Researcher: The target is an ASCH domain-containing protein from Lactobacillaceae: MAEDKLAQLVVTGKKTATSSSLISYTYEEERMPVVNQYDVVLDGFDQPVAIIQYTKIEIMPIKEVSNLFASLEGEGDLSLSYWWYNVHKKIFTAELEAWGKQFSDELLIVCQTFKVVG

The starting binder is a nanobody, numbered sequentially along its chain: QVQLQESGGGLVQAGGSLRLSCTASGRTFSDYDMGWFRQAPGKDREFVAAIMSNGDTMDNAGSVKGRFTISRDNAKNTVYLQMNSLKPEDTAVYYCAALEYSRGQGMLRPLYWGQGTQVTVSS

Folding the sequences together gives this model.
């Protein structure tokens, strides 16, 4: 499952960042994480596989996401092109369409950097 | 919002047992997933165990390997950690936390923490 692959990337240290649309926190009624907060990472079977601690939280338009941040997400060839065209544009477009919204390259993204602590 | 109070910590000999309790005040205890974490001196906080609102449990099999059992009593707004076969390396401050599942990211997020209770295991 995609969730298992992402969790394994965190466990192995290949993934030290994740992203979400800012608007998703409103539609999902979730709190945005803050620096120094802990999260328990679950795999695709809801088993705890790691604890992370957020080291940086930045909000920016998706068009401004850097090559460095994209590489920290640990997916594919680690390129911004893979991050943008193969993964995140598709995910955010589908998410926004479910809420009756259109994708825009001005979409605000919450960029979350973390370290594995346990 | 929930407030958490741990109890049951103390000094115990290696091989012994302790039961920690965490009582929640507030109106939504049964809606929260609950967890235990610990922090030994000079180390980062470590996940110990969680019990979901539906009763499913998880533990840190690498460090506790079936020695600890988490349970909950929603009528008493209390979560328990039964710790058996204690070892000196289990010495830590144990924290109770109320957790929330982050749907978008597949995470259990500690929202509220107790103040902690000291467990000391002597050799």
């Amino acid at each position: 499952m995609a969730e298992d692959k992402l969790a394994q990337l965190v466990v192995t240290g290949k993934k030290t960042a994740t992203s979400s649309s800012l608007i998703s926190y409103t539609y999902e009624e979730e709190r945005m994480p803050v620096v120094n907060q802990y999260d328990v990472v679950l795999d695709g079977f809801d088993q705890p596989v790691a604890i992370i601690q957020y080291t940086k939280i930045e909000i920016m338009p998706i068009k401004e996401v850097s090559n460095l941040f994209a590489s920290l997400e640990g997916e594919g060839d680690l390129s911004l092109s893979y991050w943008w065209y193969n993964v995140h544009k598709k995910i955010f477009t589908a998410e926004l369409e479910a809420w009756g919204k259109q994708f825009s390259d001005e979409l605000l993204i919450v960029c979350q950097t973390f370290k594995v602590v346990g | 919002q929930v407030q958490l109070q741990e109890s049951g910590g103390g000094l115990v000999q290696a091989g012994g047992s302790l039961r920690l309790s965490c009582t929640a005040s507030g109106r939504t205890f049964s809606d929260y997933d609950m967890g235990w974490f610990r922090q030994a001196p000079g180390k980062d906080r470590e996940f110990v165990a969680a019990i979901m609102s539906n009763g499913d449990t998880m533990d840190n099999a690498g460090s506790v390997k079936g020695r600890f059992t988490i349970s909950r009593d929603n009528a008493k707004n209390t979560v328990y950690l039964q710790m058996n076969s204690l070892k000196p390396e289990d010495t830590a401050v144990y924290y109770c936390a109320a957790l929330e599942y982050s749907r978008g990211q597949g995470m259990l997020r500690p929202l509220y923490w107790g103040q902690g209770t000291q467990v000391t295991v002597s050799s």

Modeller: All the structures and binding outcomes here come from a model, and none is measured.

Researcher: How would binding to the target shift if the binder took on L108Y?

Modeller: It is predicted to weaken. L108, in the binder's CDR3 loop, makes a backbone-to-backbone hydrogen bond with target V40 and rests against target V40 and L42. Tyrosine keeps all of this, and binder M107 even gains a contact with target V40, so the contacts don't explain the loss. Perhaps a large ring with a polar tip suits this aliphatic patch less well. The starting design remains the template, the design on which each mutant is built.

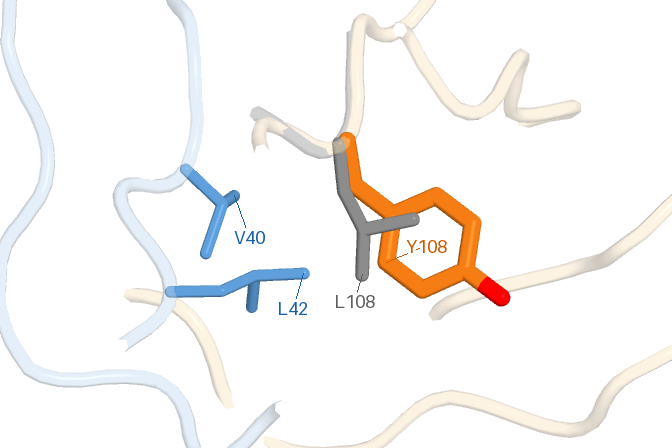
L108Y beside target V40 and L42, with the old side chain in gray, the new one in orange and target residues in blue. In every panel, a dashed line is a polar contact in that particular model; the description keeps to bonds found in a majority of the models.

Researcher: How would R109L change the binder's engagement with the target?

Modeller: It greatly weakens the predicted engagement. In CDR3, R109 forms a salt bridge with target D39, hydrogen bonds to the backbone of target R31 and lies against target P33 and Q37. With leucine, the binder cannot be placed reliably. Leucine has neither the charge nor the side-chain donors for those bonds, which is the likely reason. R109 stays.

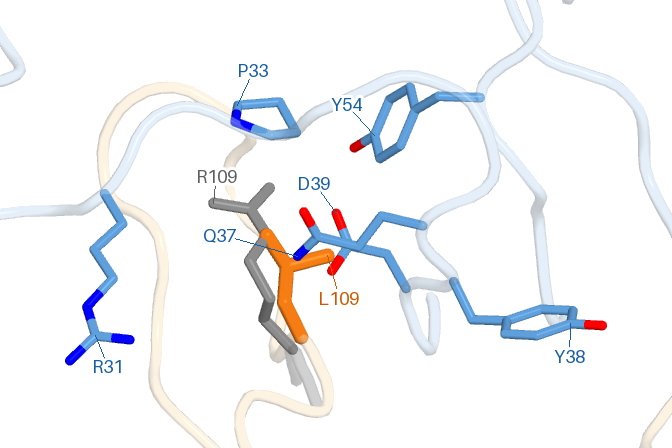
R109L laid onto the template's pose, near target R31, P33, Q37 and D39.

Researcher: Tell me whether M107L affects how the binder binds the target.

Modeller: It doesn't appear to: predicted binding is about the same. The CDR3 methionine touches target D39, V41 and I52, whereas leucine reaches only D39 and V41. That suggests the contact with target I52 is dispensable. With nothing gained, the template keeps M107.

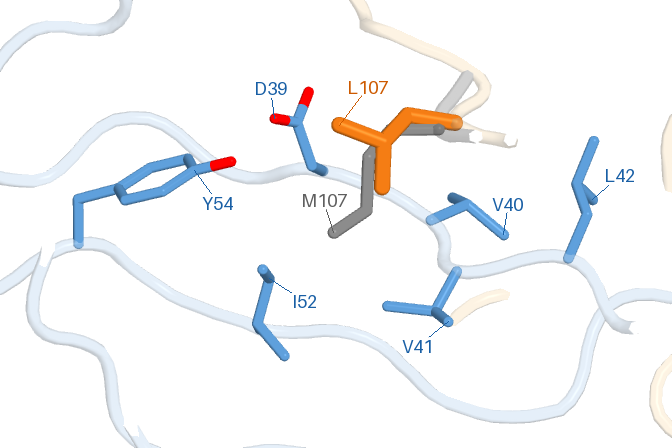
M107L with target D39, V41 and I52.

Researcher: Suppose R109F were present. Would this be a poorer or a better binder?

Modeller: A much poorer one, by prediction, and no dependable bound arrangement emerges. Phenylalanine offers bulk, but it cannot reproduce arginine's salt bridge to target D39 or its bond to the backbone of target R31. Since both leucine and phenylalanine fare badly, I infer that the site needs arginine's polar end. The template is unchanged.

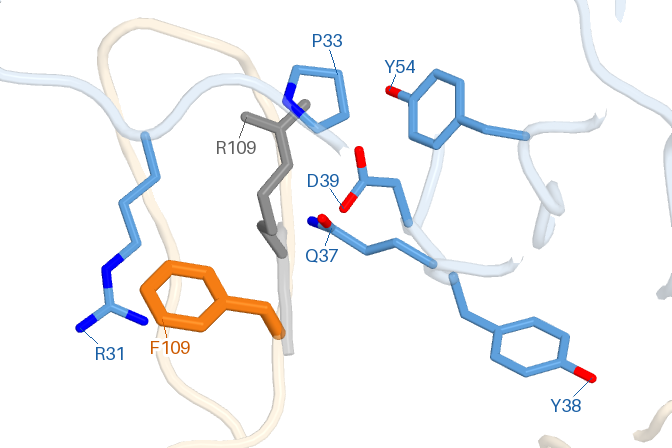
R109F with target R31, P33, Q37 and D39.

Researcher: Is L111S harmful or helpful to the complex?

Modeller: Neither; it is modelled as roughly neutral. L111 in CDR3 only grazes target R31. Serine makes a hydrogen bond to that arginine, but binder Y112 loses its own bond to it. One bond seems to be traded for another, and L111 stays.

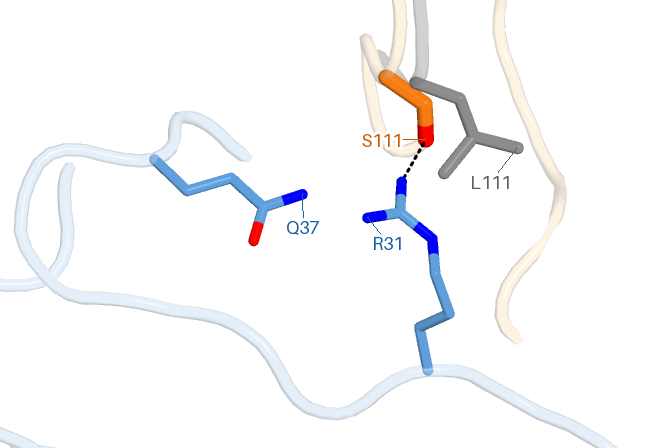
L111S beside target R31 and Q37.

Researcher: True or false: relative to the template, E100Q would favor binding.

Modeller: True, according to the prediction. E100 in CDR3 has only a glancing contact with target R31. Glutamine settles against target E30 and hydrogen bonds to the backbone of target R31. This target loop carries E29 and E30, so removing a negative charge plausibly eases repulsion, while the amide supplies a donor that glutamate lacks. Q100 joins the template.

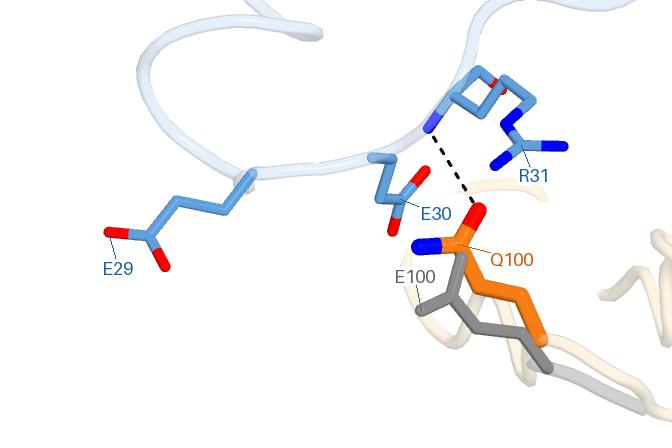
E100Q with target E29, E30 and R31.

Researcher: How would binding shift if the binder took on Q100L/M107V?

Modeller: It is expected to weaken sharply. Leucine at 100 has no lasting contact with the target, giving up glutamine's hold on target E30 and R31. Valine at 107 touches target D39 and V40 in place of D39, V41 and I52, and binder Y112 loses its bond to target R31. The missing amide is a reasonable suspect, but this mutant alone cannot separate the replacements. The pair is set aside.

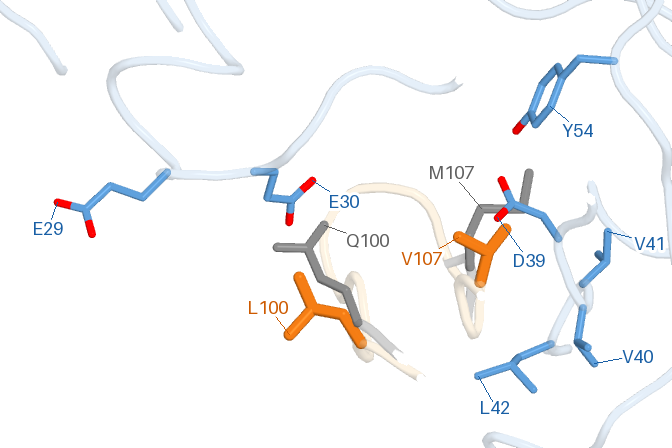
Q100L/M107V with target E29, E30, D39, V40 and V41.

Researcher: How would L108N change engagement with the target?

Modeller: Computed engagement falls steeply. The template's leucine lies against target V40 and pairs with its backbone, while the mutant has no trustworthy placement. Asparagine is close to leucine in size but polar, so it probably covers this hydrophobic surface poorly. Together with the tyrosine result, that points to a need for both nonpolar character and a suitable shape. L108 stays.

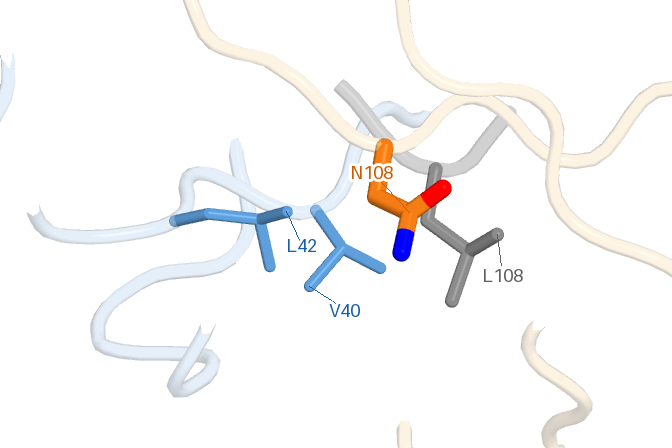
L108N beside target V40 and L42.

Researcher: Tell me whether M107V alone affects binding.

Modeller: It seems to: predicted binding improves. Valine keeps the contact with target D39 and exchanges target V41 and I52 for V40. As a beta-branched residue it favors an extended backbone, which may steady the bonds that its neighbors, binder G106 and L108, make to the target strand. V107 enters the template. This also implicates Q100L in the earlier pair's loss, since that replacement is all that separates the two mutants.

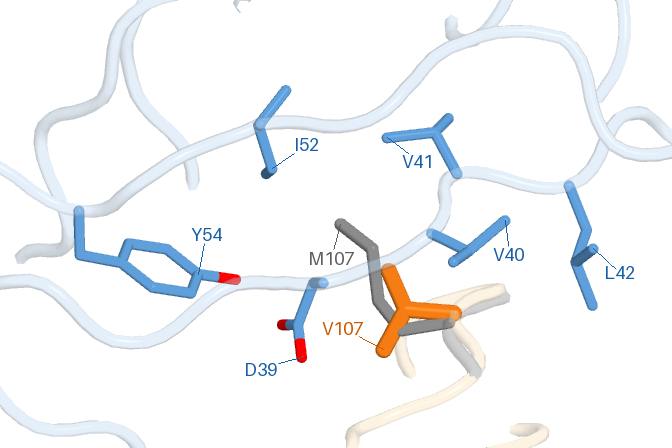
M107V with target D39, V40, V41 and I52.

Researcher: Suppose L108R/P110H were present. Would the binder become poorer or better?

Modeller: Far poorer in the prediction, with no well-defined complex. In the template, L108 covers target V40 and L42, while P110, also in CDR3, leans on target Y38 and bonds through its backbone to target Q37. Arginine would bring charge to a hydrophobic patch, and histidine would remove proline's backbone restraint. Either could be responsible, and neither is kept.

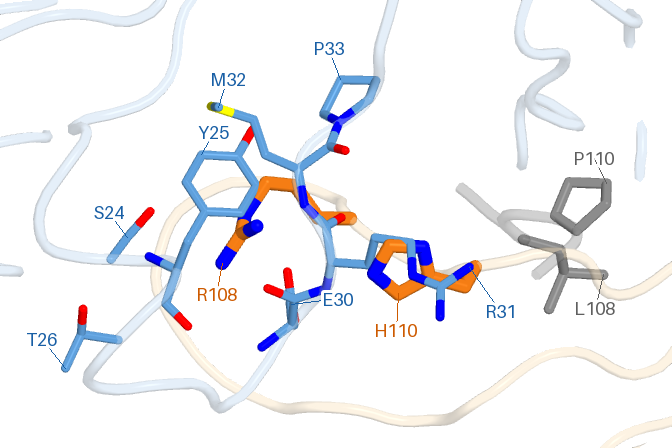
L108R/P110H laid onto the template's pose, with target Y25, E30, R31, M32 and P33.

Researcher: Is L108F/R109P harmful or helpful to the complex?

Modeller: Very harmful, as modelled, and the binder's position becomes uncertain. Phenylalanine puts a ring where leucine fits against target V40 and L42. Proline removes the side chain that pairs with target D39 and may distort the extended loop. Both positions have already proved sensitive, so the blame cannot be divided. The template stands.

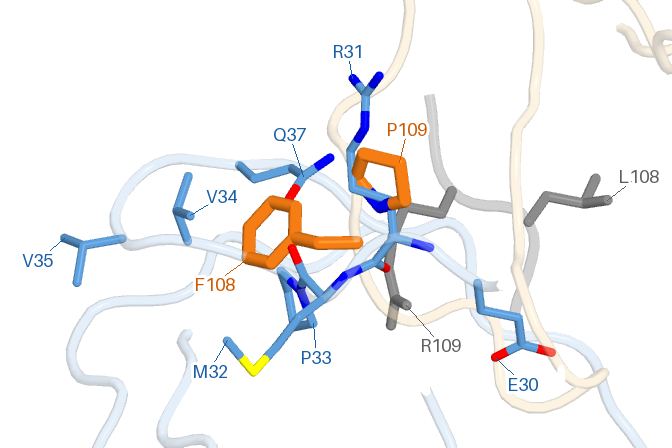
L108F/R109P laid onto the template's pose, with target R31, P33 and Q37.

Researcher: True or false: relative to the template, G104S would favor binding.

Modeller: False; predicted binding is essentially unaffected. G104 in CDR3 makes no consistent contact, and serine adds a hydrogen bond to target E28. Such a bond may be worth little more than the bonds to water it replaces. The template keeps glycine.

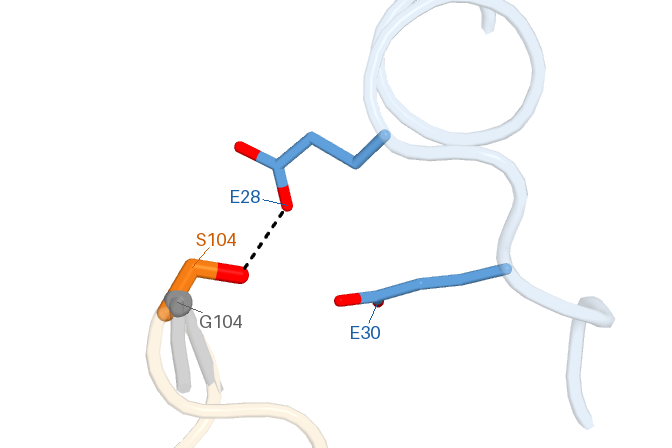
G104S beside target E28 and E30.

Researcher: How would binding shift with G106F/L108V?

Modeller: The prediction is a large drop. Both CDR3 positions keep their backbone bonds, to target L42 and V40 respectively. Phenylalanine adds a contact with target E3, and binder V107 picks up target V41, but the shorter valine at 108 no longer reaches target L42. Binder P110 also loses target Y38, and framework residues F37 and D44 lose target I51 and V117 respectively. The binder may be sitting differently, though neither replacement can be singled out. Both are dropped.

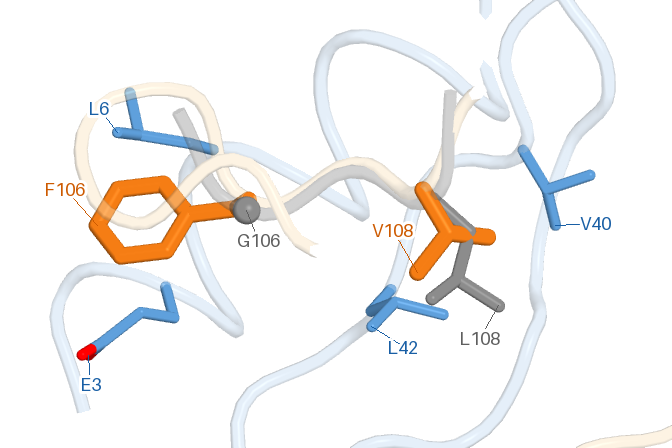
G106F/L108V with target E3, L6, V40 and L42.

Researcher: How would D59L/V107T change engagement?

Modeller: It weakens modelled engagement considerably. In CDR2, D59 just brushes target P48, and leucine makes fuller contact there. Threonine touches target D39 and V40 as valine does. The losses lie elsewhere, in the hydrogen bonds from binder Q100 to the backbone of target E29, binder Q105 to target Q112, and the binder's L111 backbone to target R31. Threonine has valine's shape but adds a hydroxyl that may be costly to bury, although its effect cannot be separated from that of D59L. The template takes neither.

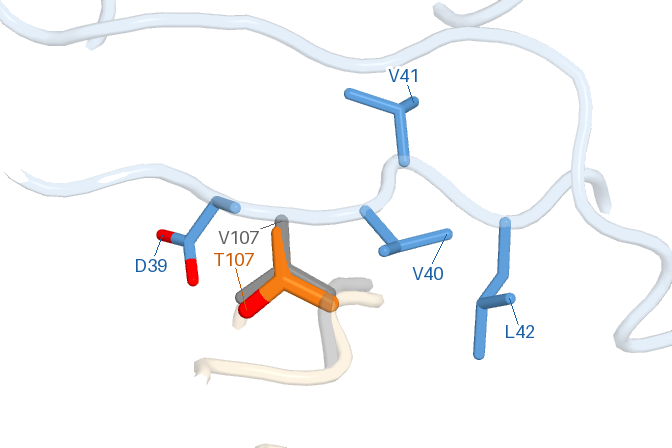
V107T with target D39, V40, V41 and L42.

Researcher: Tell me whether L111P affects binding.

Modeller: It seems to: predicted binding weakens severely, and no reliable pose is found. In the current template, L111 rests on target R31 and hydrogen bonds to it through the binder's backbone. Serine was tolerated here in an earlier template, so the likelier problem is proline's effect on the backbone, whose angles it restricts and whose amide hydrogen it removes. L111 remains.

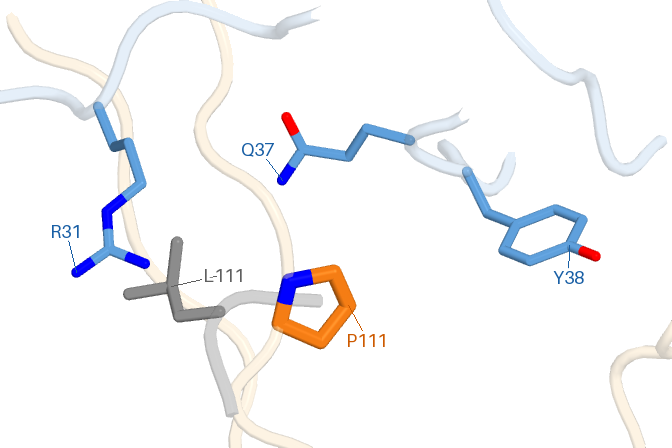
L111P laid onto the template's pose, near target R31, Q37 and Y38.

Researcher: Suppose V107F were present. Would that make a poorer or a better binder?

Modeller: A much poorer one is expected. Valine touches target D39 and V40, while phenylalanine touches D39, V41 and I52, as methionine did. The surrounding contacts are reshuffled. Binder Q105 trades its bond to target Y25 for one to the backbone of target S19, binder R109 gains a bond to target Y54, and binder Y112 comes to rest on target R31. Meanwhile binder Q100 loses its bond to the target R31 backbone, and binder Y101 its bond to target D46. I infer that making room for the ring disturbs the loop. V107 stays.

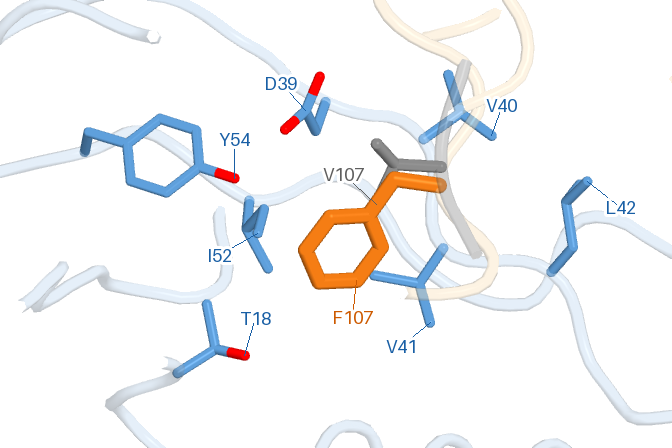
V107F with target D39, V40, V41, I52 and Y54.

Researcher: Is D56E/G106K harmful or helpful to the complex?

Modeller: Helpful, the prediction says. Position 56 in CDR2 has no stable target contact as either residue. Lysine at 106 keeps glycine's backbone bond to target L42 and adds a salt bridge with target D46, a hydrogen bond to the backbone of target D43 and contact with target E3. A positive charge suits these acidic surroundings, so lysine is a plausible contributor, but no mutant isolates it. Both replacements join the template.

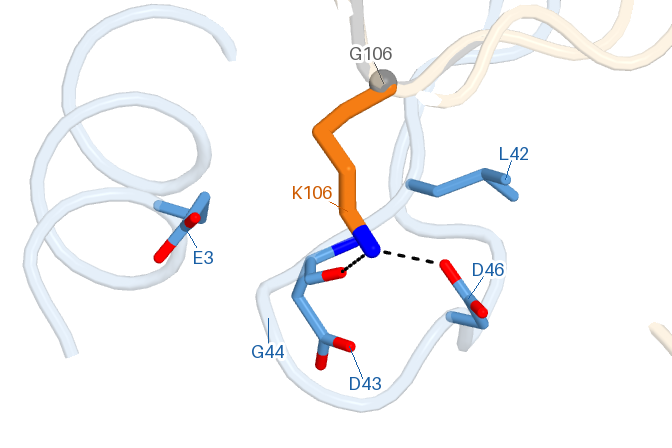
G106K with target E3, L42, D43 and D46.

Researcher: Which design is best overall?

Modeller: The one carrying D56E/E100Q/G106K/M107V, which has a confidently modelled interface and is predicted to bind far better than the start: QVQLQESGGGLVQAGGSLRLSCTASGRTFSDYDMGWFRQAPGKDREFVAAIMSNGETMDNAGSVKGRFTISRDNAKNTVYLQMNSLKPEDTAVYYCAALQYSRGQKVLRPLYWGQGTQVTVSS

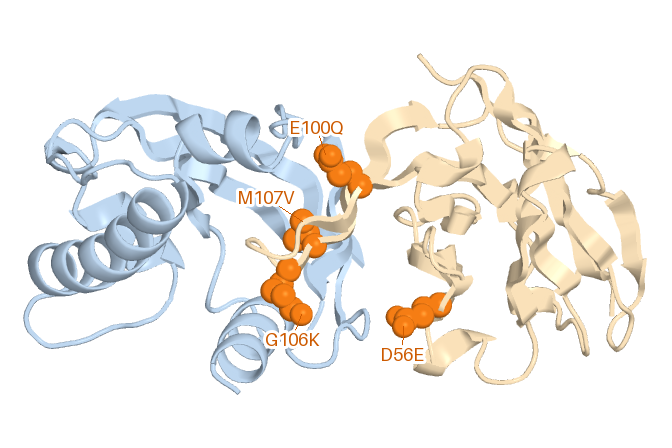
The whole final complex, with the target in pale blue, the binder in pale orange and the side chains that differ from the start as orange spheres.

Researcher: What does this target want from a binder?

Modeller: The predictions favor a CDR3 that pairs with the target strand, through backbone bonds from binder 106 and 108 to target L42 and V40. Along that stretch of the binder they favor a compact valine at 107, a nonpolar leucine at 108 and an arginine at 109 to meet target D39. The nearby acidic loops appear to prefer a neutral amide at binder 100 and possibly lysine at 106, which appears only together with D56E. Binder F37, F47 and M58 add hydrophobic contact across target V40, L42, P48 and I51, though no mutant tests them.

The predictions disfavor hydrophobic substitutes for binder R109, leucine at 100, phenylalanine at 107, tyrosine or asparagine at 108, and proline at 111. An added contact is not enough in itself: the favored designs match the target's local charge and shape while preserving the bonds the loop already makes.